Target, a site-specific integrase from Actinomycetes (possibly a single domain of it): IHESRVVNEDMGGLIWLPSIAAAPDPEKFLDEALGGWSRQQVAQNLGLNTIRRRSRSVLRMTSFVGKAPWEWLPGDADDFFSHLRGVQNLSHNAVRAYQADVKLFLDFAGDGAYDWNTRCAQLFGTVFSQVVSELNAATHAQESGEASKRPFSI

Starting binder, an 87-residue minibinder: NLKELVEKLYEKFNKELEAMEAELEEKKEKVKKKNERLEKSGLDTKELRKLVKAEEKVDAVEEEIRQMQKEGNKFFRKLEKILEKEE

Predicted structure:
């Protein structure tokens, strides 16, 4: 872009000044990352409805947390999934679908085969991190017990 | 007479709840229309953001209804107790 200008909000006219530190646009970058993810999924022959639902899951979490995905922490994911279960009363399987979709997006964004984290670090000073853990998956209520406790003798 | 007052309050509560439920259905219809538009757009992220925004409005009204029902249940339980004492 050969227009690095500061827009004066007080004016009806457009007064452009050169800017050394034009602020990057988080929404635009996220849209670009979602676009890249969508293209990868099309190349893998996923259906359009599946791709849309996955992108929707990411956008729903982004709106709930109020931070760009590269700013997320594990607690933000816990808060979102708890909200889906306890406030929105979504089924177990619906929450698992959100967890999987968000996890897959963060796997994509952090994949070293692509440059999304490199670009994110250059633009925003941080990187996408995987904040969805196996412990966030709603599943096996009864995995504990004596059978799951192994001695050190291996 | 107290009984008639409680019945009036209950009618007013239900009328307000019905109005909120009508608002909920209106917003659900907007979600349906935006989803139909999204399906025709392919993978348009702008249309997807519009759908998400409409869905969040539905969620907000659903939460308001749940809160109103919760508070109404507490209120009417107290009134029922008062009516039992007046007998």
């Amino acid at each position: 872009i050969h227009e690095s200008r500061v827009v004066n909000e007080d004016m009806g006219g457009l007064i452009w000044l050169p800017s050394i530190a034009a602020a990057p646009d988080p929404e635009k970058f996220l849209d670009e990352a979602l676009g890249g993810w969508s293209r990868q999924q099309v190349a893998q022959n996923l259906g359009l409805n599946t791709i849309r639902r996955r992108s929707r899951s990411v956008l729903r979490m982004t709106s709930f947390v109020g931070k760009a995905p590269w700013e997320w922490l594990p607690g933000d994911a816990d808060d979102f999934f708890s909200h889906l279960r306890g406030v929105q009363n979504l089924s177990h399987n619906a929450v698992r679908a959100y967890q999987a979709d968000v996890k897959l997006f963060l796997d994509f964004a952090g994949d070293g085969a692509y440059d999304w984290n490199t670009r994110c670090a250059q633009l925003f000073g941080t990187v996408f991190s995987q904040v969805v853990s196996e412990l966030n998956a709603a599943t096996h209520a009864q995995e504990s017990g004596e059978a799951s406790k192994r001695p050190f003798s291996i | 007479n107290l009984k008639e007052l409680v019945e009036k309050l209950y009618e007013k509560f239900n009328k307000e709840l019905e109005a909120m439920e009508a608002e909920l259905e209106e917003k659900k219809e907007k979600v349906k229309k935006k989803n139909e538009r999204l399906e025709k757009s392919g993978l348009d992220t702008k249309e997807l953001r519009k759908l998400v925004k409409a869905e969040e409005k539905v969620d907000a009204v659903e939460e308001e209804i749940r809160q109103m029902q919760k508070e109404g249940n507490k209120f009417f339980r107290k009134l029922e107790k008062i009516l039992e004492k007046e007998e």

The site is mostly helical. It includes the target's acidic Glu27 and Asp31, its basic Arg52, Arg56 and Arg60, and nonpolar residues such as Leu34, Leu48, Ile51, Leu59 and Val87. The binder meets it with the end of helix 1, a short loop and helix 2. All structures and outcomes here are computed, and none comes from an experiment.

Each round swaps one or two binder residues in the current lead, the best design so far, which at first is the starting binder.

## Round 1: position 49

Problem: What does Arg49Ser, in helix 2, do to the design?

Solution: The variant is predicted to bind far worse. Binder Arg49 forms salt bridges with the target's Glu27 and Asp31 and lies against its Glu27 and Leu59. With serine, no reliable complex emerges, probably because this short, neutral side chain supplies neither the reach nor the charge.

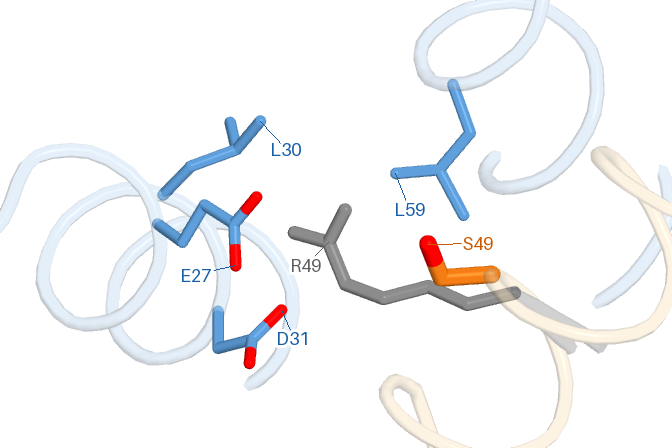
Arg49Ser near the target's Glu27, Asp31 and Leu59, with the old side chain in gray, the new one in orange and target residues in blue. Here and below, any dashes link polar atoms that lie close in one sampled model; the description keeps to bonds found in a majority of the models.

## Round 2: positions 55 and 56

Problem: How do Glu55Val and Glu56Gln, neighbors in helix 2, fare together?

Solution: Predicted binding is much worse. Binder Glu55 pairs with the target's Arg56 and Arg60, while binder Glu56 hydrogen-bonds to its Ser63. The variant has no dependable placement. Removing negative charge beside arginines is a plausible cause, but the effects of the two swaps cannot be separated.

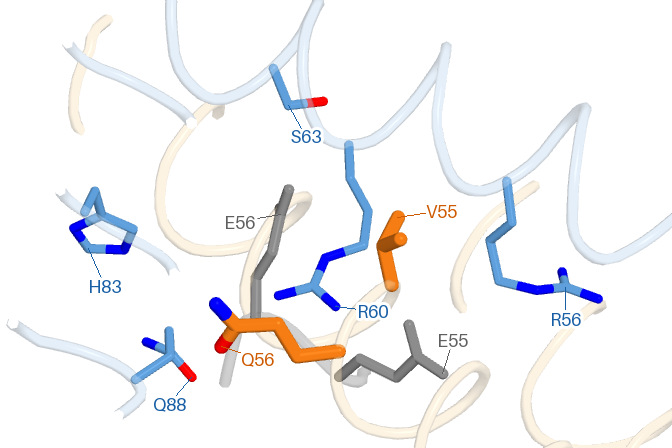
Glu55Val and Glu56Gln with the target's Arg56, Arg60 and Ser63.

## Round 3: position 56

Problem: What about Glu56Ile, a nonpolar swap in helix 2?

Solution: This design is predicted to bind about equally well, and the current lead stays. The hydrogen bond to target Ser63 disappears, and isoleucine only grazes the target's Arg60 and Ser63. That bond seems dispensable, which shifts suspicion in round 2 toward Glu55Val.

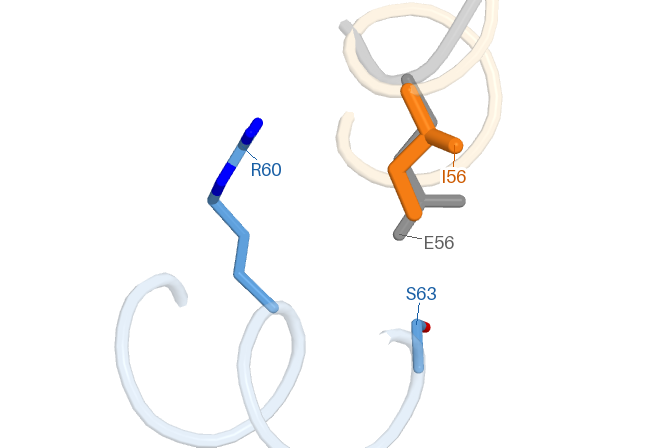
Glu56Ile beside the target's Arg60 and Ser63.

## Round 4: position 49

Problem: How does Arg49Asn in helix 2 compare with the current lead?

Solution: It is predicted to bind far worse, and its position on the target is uncertain. Asparagine can donate hydrogen bonds but cannot replace arginine's salt bridges to the target's Glu27 and Asp31. Together with serine's result, this suggests that polarity is not enough without length, positive charge or both.

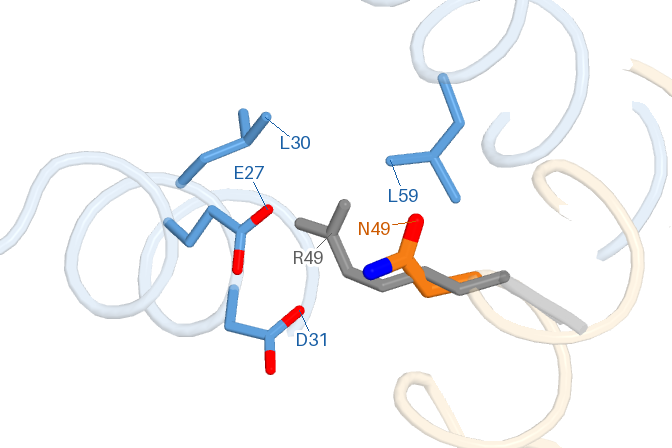
Arg49Asn with the target's Glu27, Asp31 and Leu59.

## Round 5: positions 43 and 59

Problem: What follows from Leu43Tyr in the loop and Asp59Glu in helix 2?

Solution: The pair is predicted to bind much worse. Binder Leu43 rests on the target's Leu48 and Ile51, and binder Asp59 makes a salt bridge to its Arg60 and a hydrogen bond to its Gln88. No convincing complex forms after the swaps. Tyrosine may crowd the nonpolar patch, or the longer glutamate may misplace its charge.

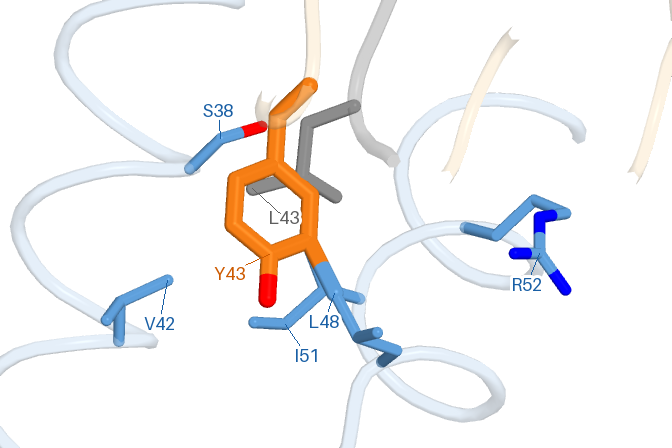
Leu43Tyr among the target's Leu48, Ile51 and Arg52.

## Round 6: positions 45 and 55

Problem: Where do Thr45Lys and Glu55Trp, both in helix 2, take the design?

Solution: Far worse binding is predicted, with no trustworthy docked arrangement. Binder Thr45 sits against target Asp31, where lysine might seem welcome. Tryptophan, however, puts neutral bulk where Glu55 pairs with the target's Arg56 and Arg60. That could explain the loss, though lysine is not cleared.

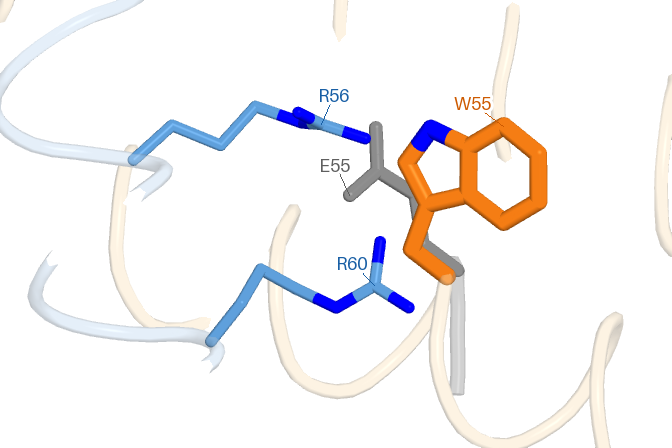
Glu55Trp by the target's Arg56 and Arg60, with the variant laid onto the earlier design's pose.

## Round 7: position 69

Problem: What is the effect of Gln69Val, farther along helix 2?

Solution: Predicted binding is essentially unchanged, so the swap is not kept. Neither glutamine nor valine touches the target consistently, leaving little at the interface to gain or lose.

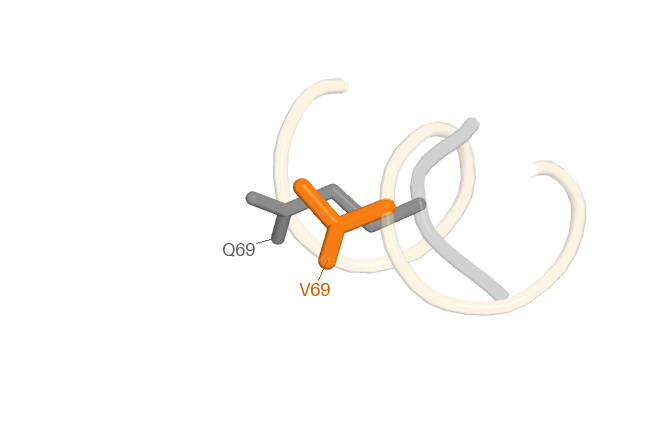
Gln69Val, with no target residue close enough to draw.

## Round 8: positions 38 and 43

Problem: How does the binder respond to Leu38Ile in helix 1 and Leu43Val in the loop?

Solution: It is predicted to bind about as well, and the current lead stands. Binder Leu38 lies against target Arg52, which isoleucine only brushes. Valine keeps Leu43's contact with target Ile51 but trades target Leu48 for Ser38. The binder shifts, and its own Leu48 leaves the target's Ser55, Arg56 and Leu59. This end of the interface apparently tolerates some repacking.

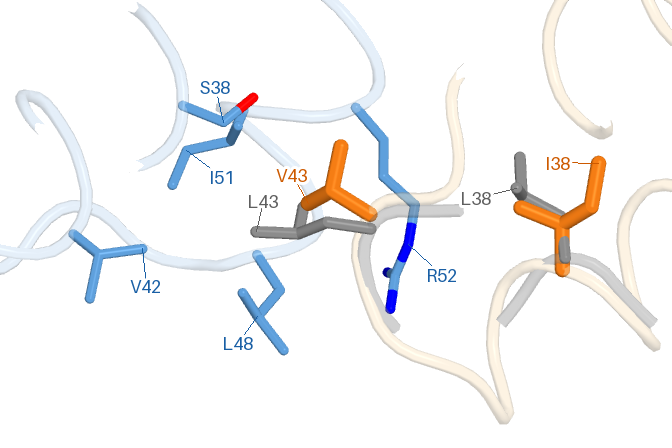
Leu43Val and Leu38Ile with the target's Ser38, Leu48, Ile51 and Arg52.

## Round 9: positions 42 and 55

Problem: What happens with Gly42Met in the loop and Glu55Gln in helix 2?

Solution: The variant is predicted to bind far worse and finds no settled position. Binder Gly42 makes a backbone hydrogen bond to target Arg52, and methionine may disfavor the loop shape it needs. Glutamine keeps Glu55's size but lacks the charge that complements the target's Arg56 and Arg60. Either change could be responsible.

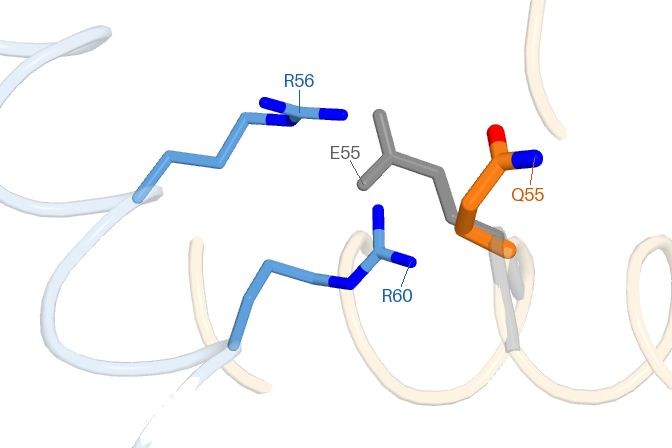
Glu55Gln near the target's Arg56 and Arg60, with the variant placed on the earlier design's pose.

## Round 10: position 14

Problem: What does Asn14Trp do in helix 1?

Solution: The prediction shows no real change in binding, and the swap is set aside. Tryptophan offers a broad surface, but like the asparagine it makes no lasting contact with the target.

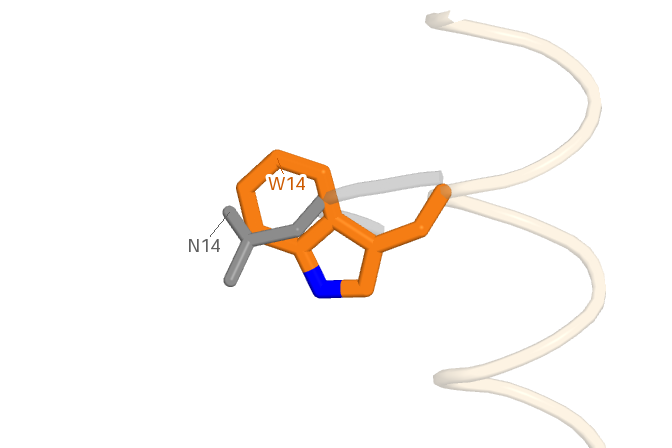
Asn14Trp, with no target residue near enough to show.

## Round 11: position 80

Problem: How does Glu80Arg, a charge reversal late in helix 2, turn out?

Solution: Predicted binding stays level, as does the choice of current lead. Neither side chain steadily engages the target, so the sign of the charge seems to matter little here.

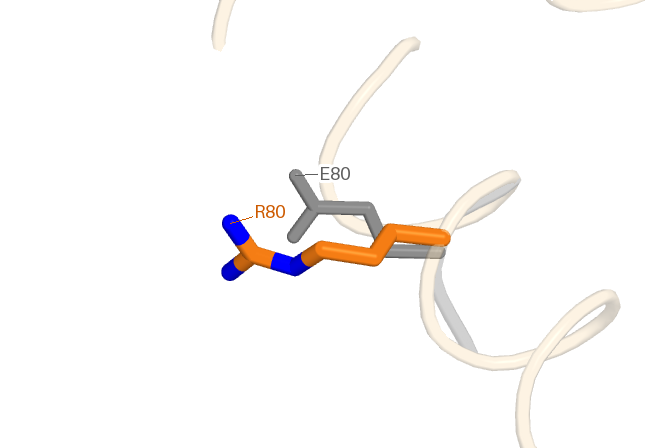
Glu80Arg, with the old binder laid onto the new pose and no target residue within drawing range.

## Round 12: positions 52 and 55

Problem: What comes of Val52Arg with Glu55Asp in helix 2?

Solution: This combination is predicted to bind much worse, without a reliable complex. Binder Val52 nestles against the target's Leu59 and Arg60, where an arginine could bring crowding and repulsion. Aspartate retains Glu55's charge but may fall short of the target's Arg56 and Arg60. Neither explanation is tested alone.

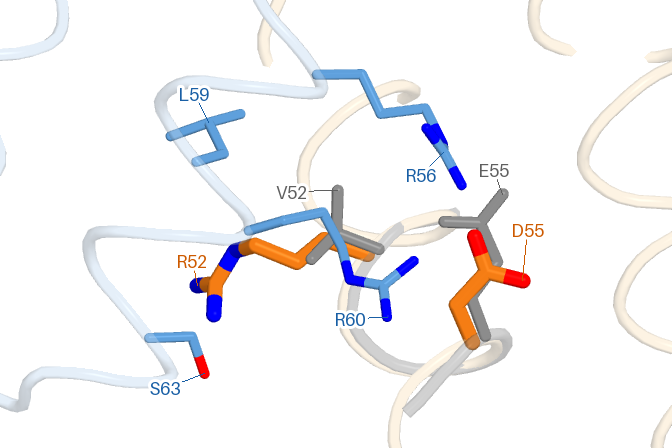
Val52Arg and Glu55Asp by the target's Arg56, Leu59 and Arg60, with the variant set onto the earlier design's pose.

## Round 13: positions 52 and 63

Problem: How do the conservative helix 2 swaps Val52Leu and Glu63Gln perform?

Solution: They are predicted to bind far worse. Leucine keeps valine's contacts with the target's Leu59 and Arg60 and adds its Arg56, while glutamine loses Glu63's faint touch on target Val87. The binder moves, and its Asp59 loses both the salt bridge to target Arg60 and the hydrogen bond to target Gln88. The larger leucine may push the helix out of place, though the glutamine could also contribute.

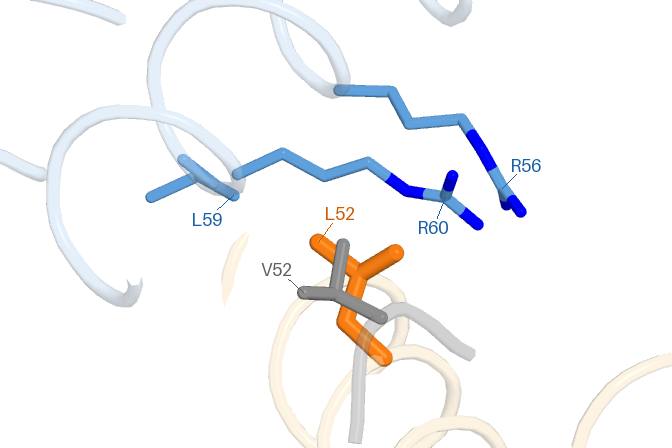
Val52Leu with the target's Arg56, Leu59 and Arg60.

## Round 14: position 6

Problem: What does Val6Leu, early in helix 1, do?

Solution: The design is predicted to bind much as before, and the swap is dropped. Neither residue has a persistent contact with the target, so the added bulk probably leaves the interface alone.

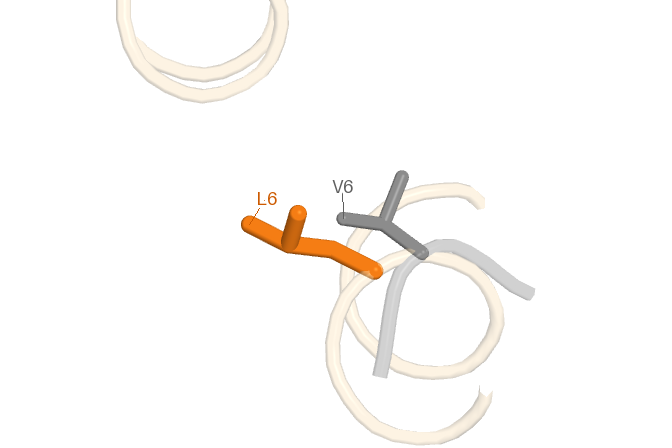
Val6Leu, with no target residue close enough to appear.

## Round 15: positions 14 and 63

Problem: What results from Asn14Trp in helix 1 combined with Glu63Tyr in helix 2?

Solution: The variant is predicted to bind better and becomes the current lead, carrying both swaps. Where binder Glu63 only skims target Val87, tyrosine packs against it, a natural match of ring and nonpolar side chain. Binder Trp14 still makes no steady target contact and has little effect alone in round 10. Tyrosine is therefore the likely source of the gain, although it is not tried without the tryptophan.

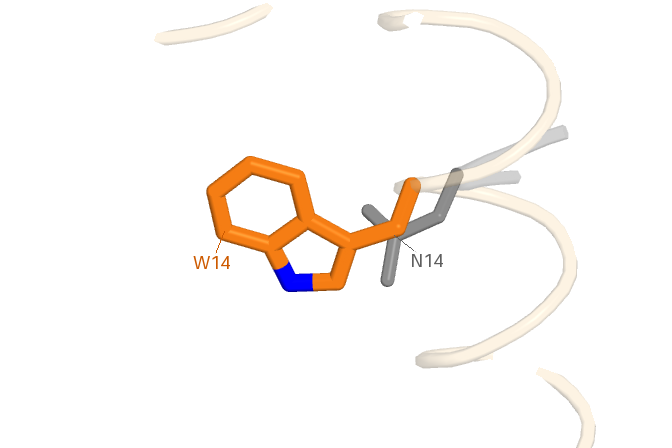
Asn14Trp, with no target residue near enough to be drawn.

## Round 16: position 45

Problem: How does Thr45Leu, near the start of helix 2, affect the current lead?

Solution: It is predicted to bind better, and the swap is kept. Binder Thr45 rests on target Asp31, and leucine holds that contact while also reaching target Leu34. A backbone hydrogen bond between binder Glu39 and target Arg52 is lost, but the added nonpolar packing appears to outweigh it.

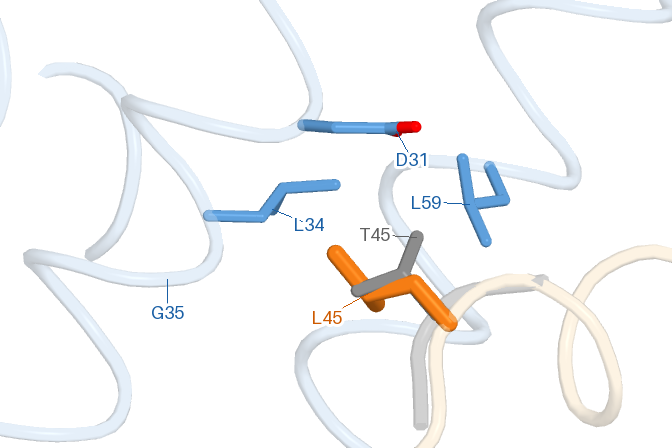
Thr45Leu with the target's Asp31, Leu34, Gly35 and Leu59.

## What the target wants

The best design overall carries Asn14Trp, Thr45Leu and Glu63Tyr. It is predicted to bind better than the starting binder, and its interface is modelled with confidence.

Final binder: NLKELVEKLYEKFWKELEAMEAELEEKKEKVKKKNERLEKSGLDLKELRKLVKAEEKVDAVEYEIRQMQKEGNKFFRKLEKILEKEE

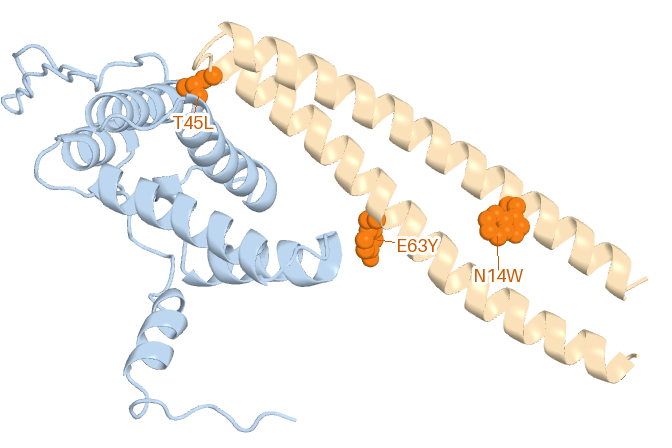
The final complex, with the target in pale blue, the binder in pale orange and the side chains that differ from the start as orange spheres.

The predictions favor long, complementary charges at the core of the interface. The clearest case is binder Arg49, facing the target's Glu27 and Asp31, where short neutral replacements are best avoided. They also favor keeping binder Glu55 against the target's Arg56 and Arg60, and binder Asp59 against its Arg60. Every variant altering either acid is predicted to bind far worse, though each includes a second swap.

Around those charges, the predictions favor nonpolar side chains that fit: binder Leu45 on target Leu34, binder Tyr63 on target Val87, and a compact binder Val52 on the target's Leu59 and Arg60. Near the loop, binder Leu38 and Leu43 accept similar aliphatic residues, and binder Gly42 retains its backbone bond to target Arg52. Larger residues at binder positions 42, 43 and 52 deserve caution, again on the evidence of paired swaps.

Binder Leu48 against the target's Ser55, Arg56 and Leu59, and binder Arg66 bonded to the backbone of its Val87, round out the interface but are never swapped. Binder position 56 can do without its hydrogen bond, and the single swaps at binder positions 6, 14, 69 and 80, which lack steady target contact, offer no predicted gain.